# Fitting a nanobody to a Moraxella winged helix protein

A helix that displays alanine and leucine beside lysine and threonine poses a mixed chemical problem: a binder must cover the nonpolar surface without stranding the polar groups nearby. Our site is such a helix and its surroundings, on a winged helix-turn-helix domain-containing protein from Moraxella. The structures are predicted, and every verdict on binding is computed from them rather than measured.

Target sequence, possibly a single domain: MNTLDSYKALILAYLKTGATLEPMTALNLWGCWSLSQRITELKQDGYPIQSRMTTAPSGKRHAIYWIEPSDITKLTGVMA

Starting nanobody: EVQLQESGGGLVQAGGSLRLSCAASGSLSNYDIFGWYRQAPGKQREVVAVIVTGLPPNYVDSVKGRFTISRDNAKNTVYLQMNSLKPEDTAVYYCNVDSFKDIGADEWGKGTLVTVSS

The two are predicted to dock like this:
């Protein structure tokens, strides 16, 4: 296991709650500068992570990530 | 696949402590990710603490310095030591085990209620 696996686990745990995740949130919560790379790896592993682009008031664009509630139920067996 | 059973919940005064246990029915050696989650009435489940085998644990900010996740491999048990409890910690607490390489292999406990009175 390496430190990137720790970020993947934290991101996955967060998304399994049904919450949406943005780069600033990952940075603030875990010091994770590499959210998009970790999301790509999780998607490659088969997790049904959704995304959309949004624009901050500063004009800077970034992604927002989530797992749909119905997919969380399928993954965990627990209603989201 | 294992079955998980949480215990150690109950009613406690603010400032008190509880230790939650999550006993597995078998070996946890095939899992990489161990966590505690909580869900207050009418709220979405949230992550409380996560530990990956071989790495330091991580906590949500609201519990840092107060809660400690740990494991006892010989007993196939995951723990959550909760100190300096606050009324906002009131929730059902769930144990979860998971693996990076086996999608949908994660297992959840049934939950244990923690009520913190002011």
């Amino acid at each position: 296991m390496n430190t990137l696996d720790s970020y993947k686990a934290l991101i996955l745990a967060y998304l399994k709650t049904g919450a949406t995740l943005e780069p600033m949130t990952a940075l603030n919560l875990w010091g994770c500068w590499s959210l998009s790379q970790r999301i790509t790896e999780l998607k490659q592993d088969g997790y049904p992570i959704q995304s959309r682009m949004t624009t901050a008031p500063s004009g800077k664009r970034h992604a927002i990530y989530w797992i749909e509630p119905s997919d969380i139920t399928k993954l965990t067996g627990v209603m989201a | 696949e294992v079955q998980l059973q949480e215990s150690g919940g109950g009613l406690v005064q603010a400032g008190g402590s509880l230790r939650l246990s999550c006993a597995a029915s078998g070996s946890l050696s095939n899992y990489d990710i161990f966590g505690w989650y909580r869900q207050a009435p009418g709220k979405q489940r949230e992550v409380v603490a996560v530990i990956v085998t071989g790495l330091p644990p991580n906590y949500v900010d609201s519990v840092k310095g107060r809660f400690t996740i740990s494991r006892d491999n010989a007993k196939n048990t995951v723990y959550l030591q909760m100190n300096s409890l606050k009324p906002e910690d009131t929730a059902v607490y769930y144990c979860n085990v998971d693996s990076f390489k086996d999608i949908g292999a994660d297992e959840w406990g049934k939950g244990t209620l923690v009520t913190v009175s002011s």

Numbering runs sequentially along each chain, without an antibody scheme. At the start, the nanobody's first two binding loops, CDR1 and CDR2, meet the target's N-terminal region. CDR3 reaches the same helix and forms salt bridges with target Lys16, while the framework covers target Ala13 and Thr17. A script makes each candidate by editing the current lead, the best design so far.

## F100M

Binder Phe100, in CDR3, rests against target Met1, Asp5, Lys8 and Ala9. The F100M variant is predicted to enhance affinity and becomes the current lead.

Methionine keeps the contacts with target Lys8 and Ala9. Binder Tyr37 gains a hydrogen bond to the backbone of target Ala13, and binder Val52 reaches target Ala9. A flexible chain may let the surfaces settle together better than a rigid ring does.

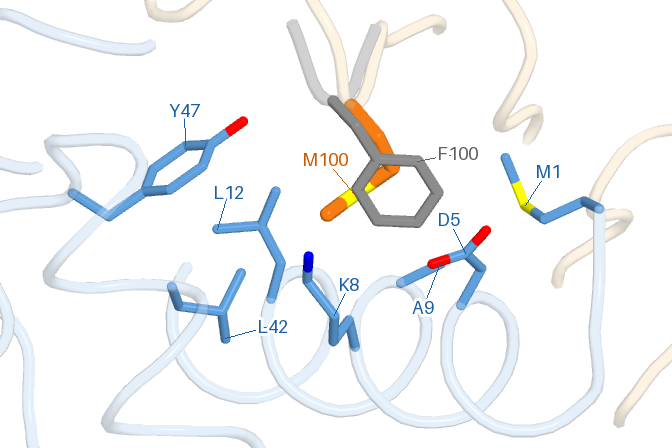
F100M is shown with the old side chain gray, the new one orange and target residues, including Lys8 and Ala9, blue. In every panel, a dashed line is a polar contact in that particular model; some don't hold up in repeat predictions, and the text doesn't count them.

## V52T

Binder Val52, in CDR2, now touches target Ala9. Following V52T, the nanobody is expected to bind more weakly, so valine stays.

The candidate cannot be placed reliably on the target. Threonine has nearly valine's shape, which suggests the cost comes from putting a hydroxyl against a nonpolar surface.

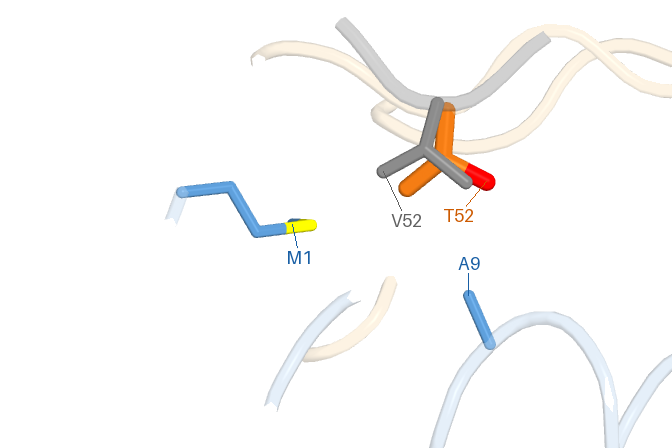
V52T is overlaid on the earlier pose, beside target Met1 and Ala9.

## L55G and N58Q

In CDR2, Leu55 contacts target Ser6, and Asn58 contacts target Leu10. With L55G and N58Q, predicted engagement is reduced relative to the current lead, and neither edit is kept.

No dependable arrangement emerges. Glycine removes a side chain and glutamine moves an amide outward, but their effects cannot be separated.

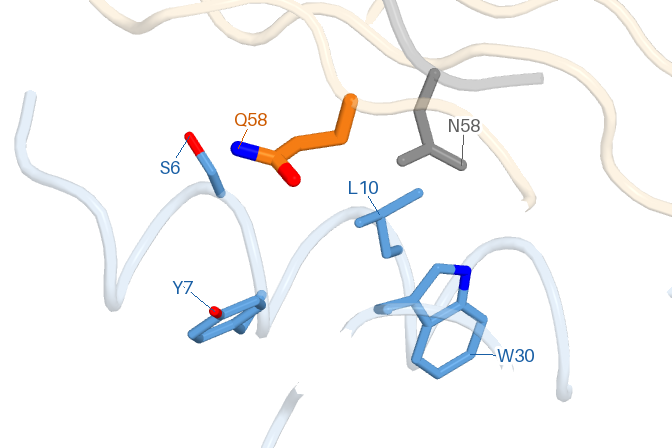
N58Q is shown with target Ser6, Tyr7, Leu10 and Trp30.

## I33T

Binder Ile33, in CDR1, lies against target Ala9. The I33T edit seems to help predicted binding and is carried forward.

Threonine only grazes that alanine, but binder Val52 gains target Ser6 and binder Met100 gains target Leu12, while binder Ile103 loses target Asp45. A smaller residue may give its neighbors room to approach the helix.

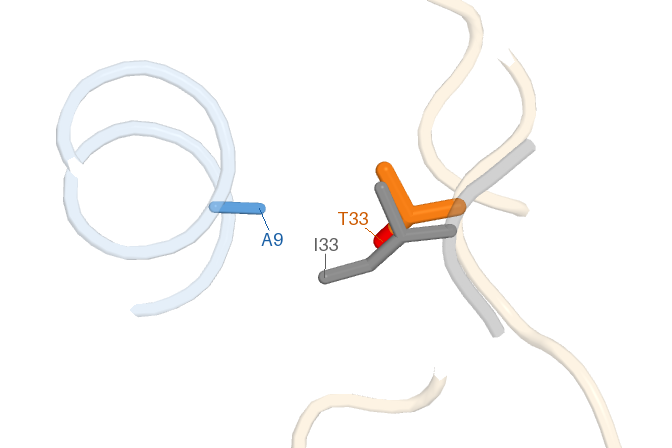
I33T is shown beside target Ala9.

## N58L

Binder Asn58 touches target Leu10 and now hydrogen-bonds to target Trp30. The N58L variant is predicted to lower affinity sharply and is set aside.

Its placement is too uncertain to read contacts from. Leucine is similar in size, but plausibly gives up the hydrogen bond without offering enough in return.

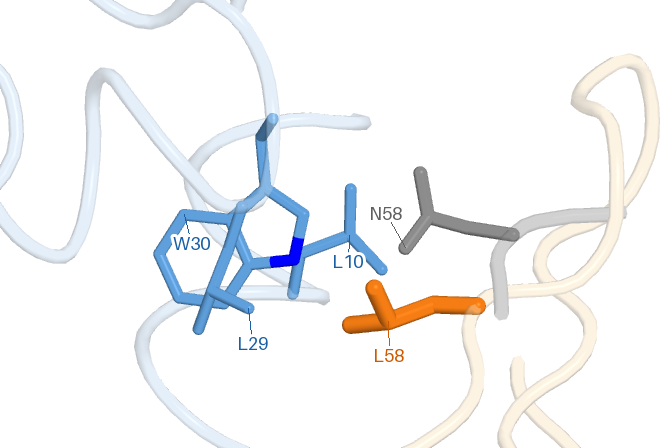
N58L is shown among target Leu10, Leu29 and Trp30.

## N96G and M100L

In CDR3, Asn96 hydrogen-bonds to target Lys16, and Met100 contacts target Met1, Lys8, Ala9 and Leu12. Following N96G and M100L, the nanobody is predicted to bind more strongly, and both edits enter the current lead.

Gly96 makes no lasting contact. Leu100 meets target Met1, Asp5, Lys8 and Ala9 and makes a backbone hydrogen bond to target Tyr47. Elsewhere, contacts with target Tyr7 and Tyr14 appear, while binder Tyr37 leaves target Ala13. Leucine may fit better, or glycine may let the loop adjust; the credit belongs to the pair.

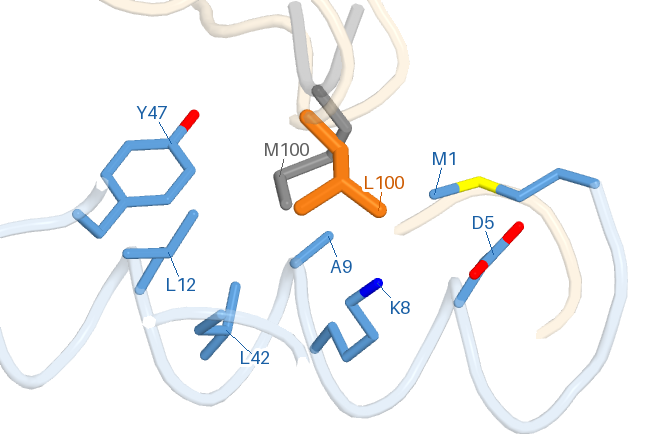
M100L is shown with target residues including Met1, Asp5, Lys8, Ala9 and Tyr47.

## V52T in a new setting

Binder Val52 now contacts target Ser6, Ala9 and Leu10. With V52T, computed engagement falls far below that of the current lead, which keeps valine.

Again there is no trustworthy model of the complex. The position now seems more enclosed, which could make stripping water from a hydroxyl more costly.

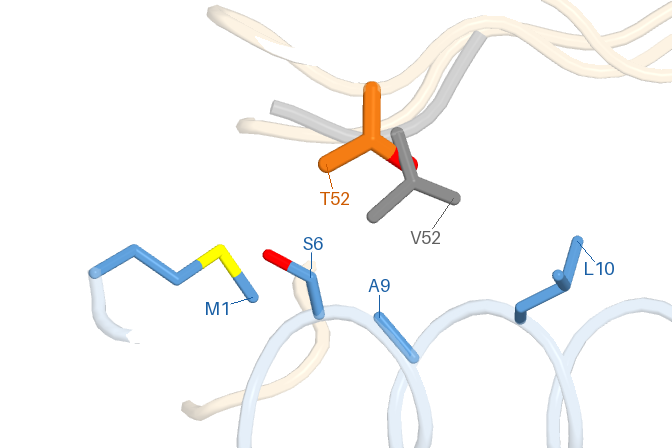
V52T is overlaid on the earlier pose, near target Met1, Ser6, Ala9 and Leu10.

## N58F

Binder Asn58 touches target Leu10 and, in the current lead, hydrogen-bonds to the target's Tyr14 and Leu29 backbone. The N58F edit seems to hurt predicted binding and is dropped.

The ring reaches target Leu29 and Trp30 but gives up Leu10 and the hydrogen bonds. Binder Val47 also loses target Tyr14. The new nonpolar contacts apparently do not repay these losses.

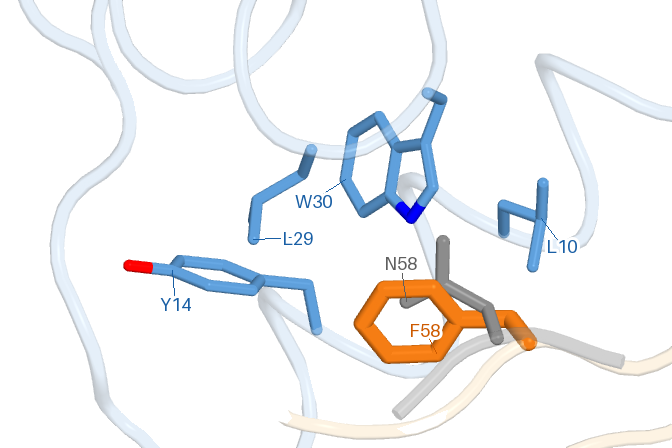
N58F is shown among target Leu10, Tyr14, Leu29 and Trp30.

## L55R and L100G

Binder Leu55 lies against target Ser6, Tyr7 and Leu10, while binder Leu100 covers the patch around target Lys8 and Ala9. The variant with L55R and L100G is predicted to lower affinity greatly, leaving the current lead unchanged.

No clear binding geometry results. Glycine probably leaves a gap, and arginine brings charge toward a partly nonpolar surface. Either could be responsible.

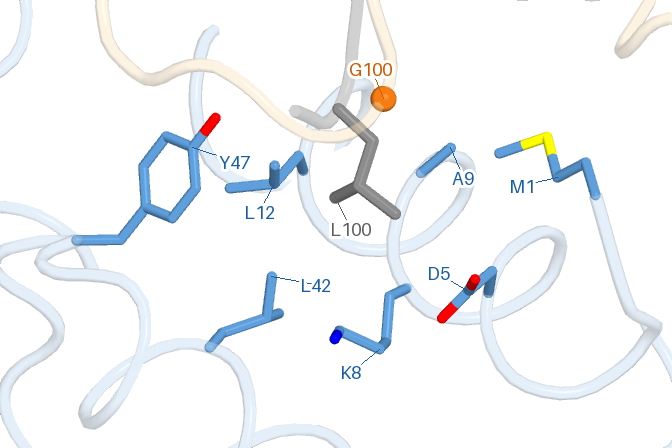
L100G is overlaid on the earlier pose, near target Met1, Asp5, Lys8 and Ala9.

## L100I and I103D

In CDR3, Leu100 sits near the start of the target helix, and Ile103 rests on target Gly46 and Tyr47. Following L100I and I103D, the nanobody is expected to bind much more weakly, and both edits are discarded.

The new contacts cannot be assigned. Isoleucine branches closer to the backbone than leucine and may fit poorly, while aspartate would put negative charge near target Asp45.

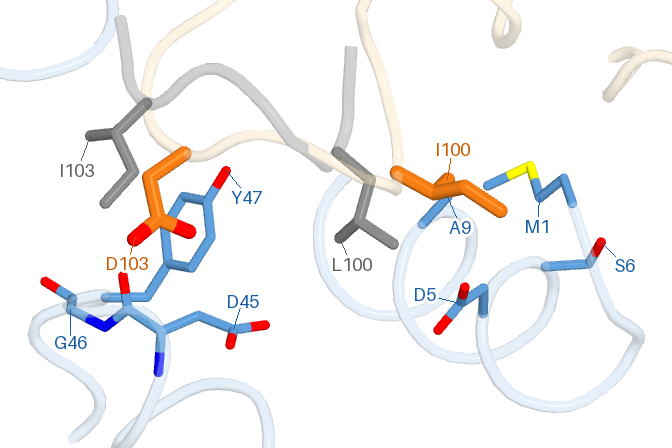
L100I and I103D are overlaid on the earlier pose, with target residues including Ala9, Asp45 and Tyr47.

## D32G

Binder Asp32, in CDR1, touches target Met1. With D32G, predicted engagement is greatly reduced, so the current lead keeps aspartate.

The candidate has no reliable pose, and that modest contact does not explain so large a loss. Aspartate may help hold the loop in shape.

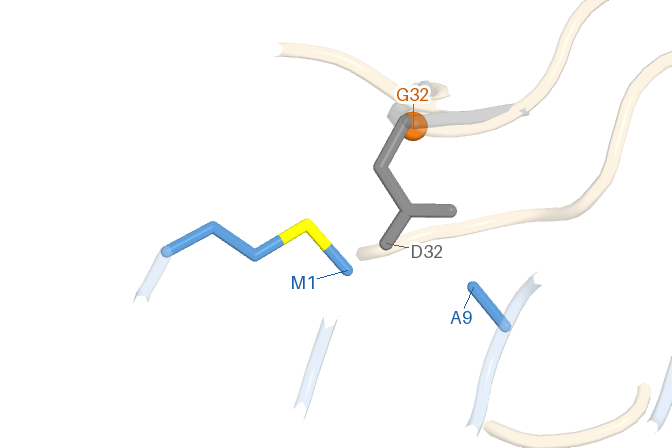
D32G is overlaid on the earlier pose, beside target Met1 and Ala9.

## L55H and G104R

Binder Leu55 contacts target Ser6, Tyr7 and Leu10, while Gly104, in CDR3, just brushes target Leu75. Together, L55H and G104R seem to hurt predicted binding badly and are not kept.

The nanobody shifts. His55 meets target Thr3 and hydrogen-bonds to target Asp5, while Arg104 still only brushes target Leu75. Framework contacts with target Thr17 and Gly18 are lost, so the new hydrogen bond may come at the price of poorer seating overall.

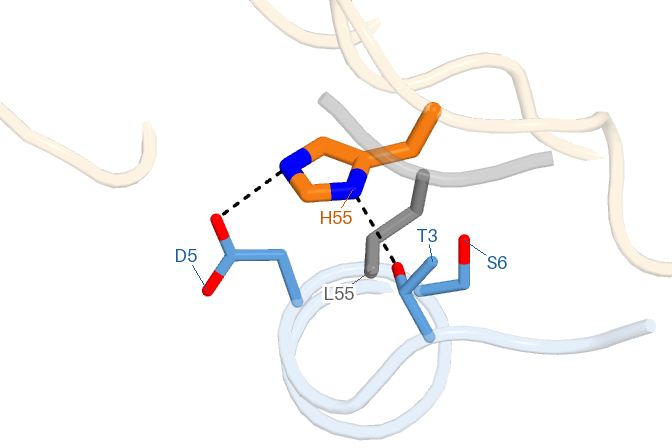
L55H is shown near target Thr3, Asp5 and Ser6, with the old binder laid onto the new pose.

## T33I and L100F

Binder Thr33 lightly touches target Ala9 and Ala13, and binder Leu100 also meets target Ala9 and its neighbors. T33I and L100F restore the starting residues. This variant is predicted to lower affinity steeply, and the current lead stands.

Its position on the target is unresolved. Larger side chains may crowd target Ala9, consistent with the earlier gains from replacing each separately.

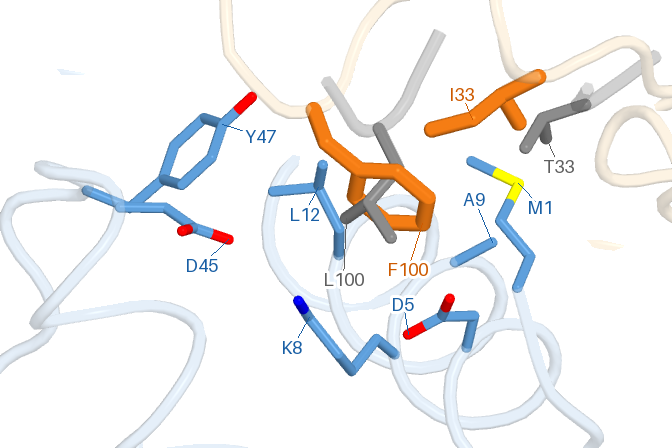
T33I and L100F are shown with target residues including Met1, Lys8, Ala9 and Tyr47.

## L55G and N58Y

Binder Leu55 covers target Ser6, Tyr7 and Leu10, while binder Asn58 touches target Leu10 and hydrogen-bonds to target Tyr14 and Leu29. Following L55G and N58Y, the nanobody is predicted to bind more strongly, and this candidate becomes the current lead.

Gly55 has no persistent contact, while Tyr58 lies against target Leu10 and Trp30. Binder Tyr37, Val50 and Val52 pick up target Ala13, Leu10 and Met1, respectively, although backbone hydrogen bonds to target Ser6 and Tyr47 disappear.

Removing leucine may let the ring settle against the helix. Neither edit is isolated, however: L55G with glutamine fares worse in an earlier lead, and so does phenylalanine alone in this one.

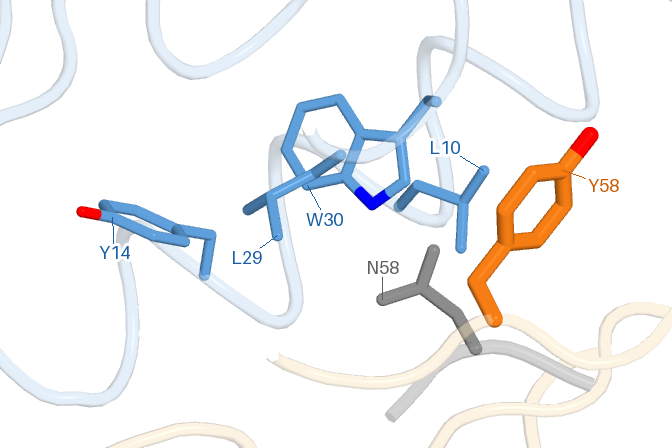
N58Y is shown among target Leu10, Tyr14, Leu29 and Trp30.

## D32N and Y58L

Binder Asp32 touches target Met1, and binder Tyr58 spans target Leu10 and Trp30. With D32N and Y58L, computed engagement drops far below that of the current lead, and neither edit is retained.

No convincing complex emerges. Leucine may be too small to replace the ring, and it has already fared badly here, but losing the charge at position 32 could also matter.

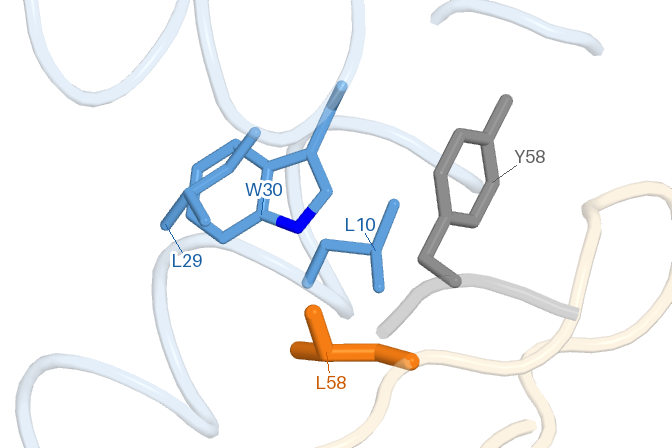
Y58L is shown beside target Leu10, Leu29 and Trp30.

## I103S and D106E

In CDR3, Ile103 contacts target Gly46 and Tyr47, while Asp106 forms a salt bridge with target Lys16 and touches target Thr76. I103S and D106E seem to hurt predicted binding severely and are rejected.

With the pose uncertain, the cause can only be inferred. Serine offers less nonpolar surface, and glutamate, though still negative, may be too long for the existing salt bridge.

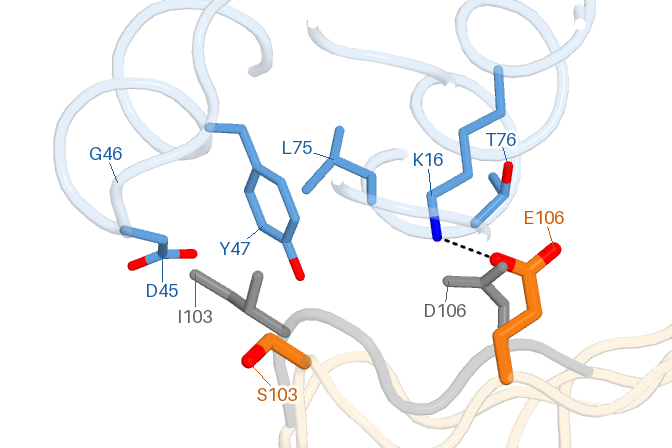
I103S and D106E are shown with target residues including Lys16, Gly46, Tyr47 and Thr76.

## The resulting design

The best design carries I33T, L55G, N58Y, N96G and F100L. Its predicted binding is far better than the starting nanobody's, and its interface is modelled with confidence.

Final sequence: EVQLQESGGGLVQAGGSLRLSCAASGSLSNYDTFGWYRQAPGKQREVVAVIVTGGPPYYVDSVKGRFTISRDNAKNTVYLQMNSLKPEDTAVYYCGVDSLKDIGADEWGKGTLVTVSS

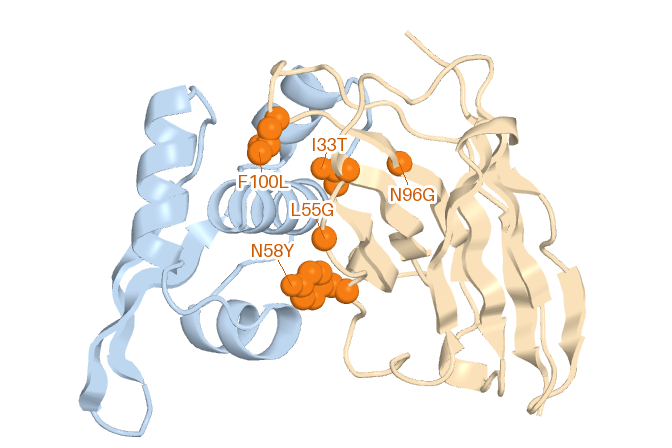
The whole final complex is shown with the target pale blue, the binder pale orange and side chains that differ from the start as orange spheres.

## What this target wants from a binder

The predictions favor nonpolar side chains of the appropriate size along the helix. Binder Leu100 covers target Met1, Asp5, Lys8 and Ala9, and binder Val50 and Val52 cover the surface around target Leu10. Binder Tyr58, paired with Gly55, spans target Leu10 and Trp30. Small residues have a place too: threonine is favored over isoleucine at binder position 33, and Gly96 is accepted alongside Leu100.

Around this center, the favored design keeps binder Asp98 and Asp106 paired with target Lys16, binder Ile103 against target Gly46 and Tyr47, and binder Asp32 beside target Met1. Framework residues Tyr37, Gln44, Arg45, Val47 and Trp108 extend the interface, though no candidate tests them.

On the binder, the predictions argue most directly against threonine at 52, glycine at 32, leucine or phenylalanine at 58, and phenylalanine at 100. Paired edits suggest, less firmly, avoiding arginine or histidine at 55, glycine or isoleucine at 100, polar residues at 103 and a longer acid at 106.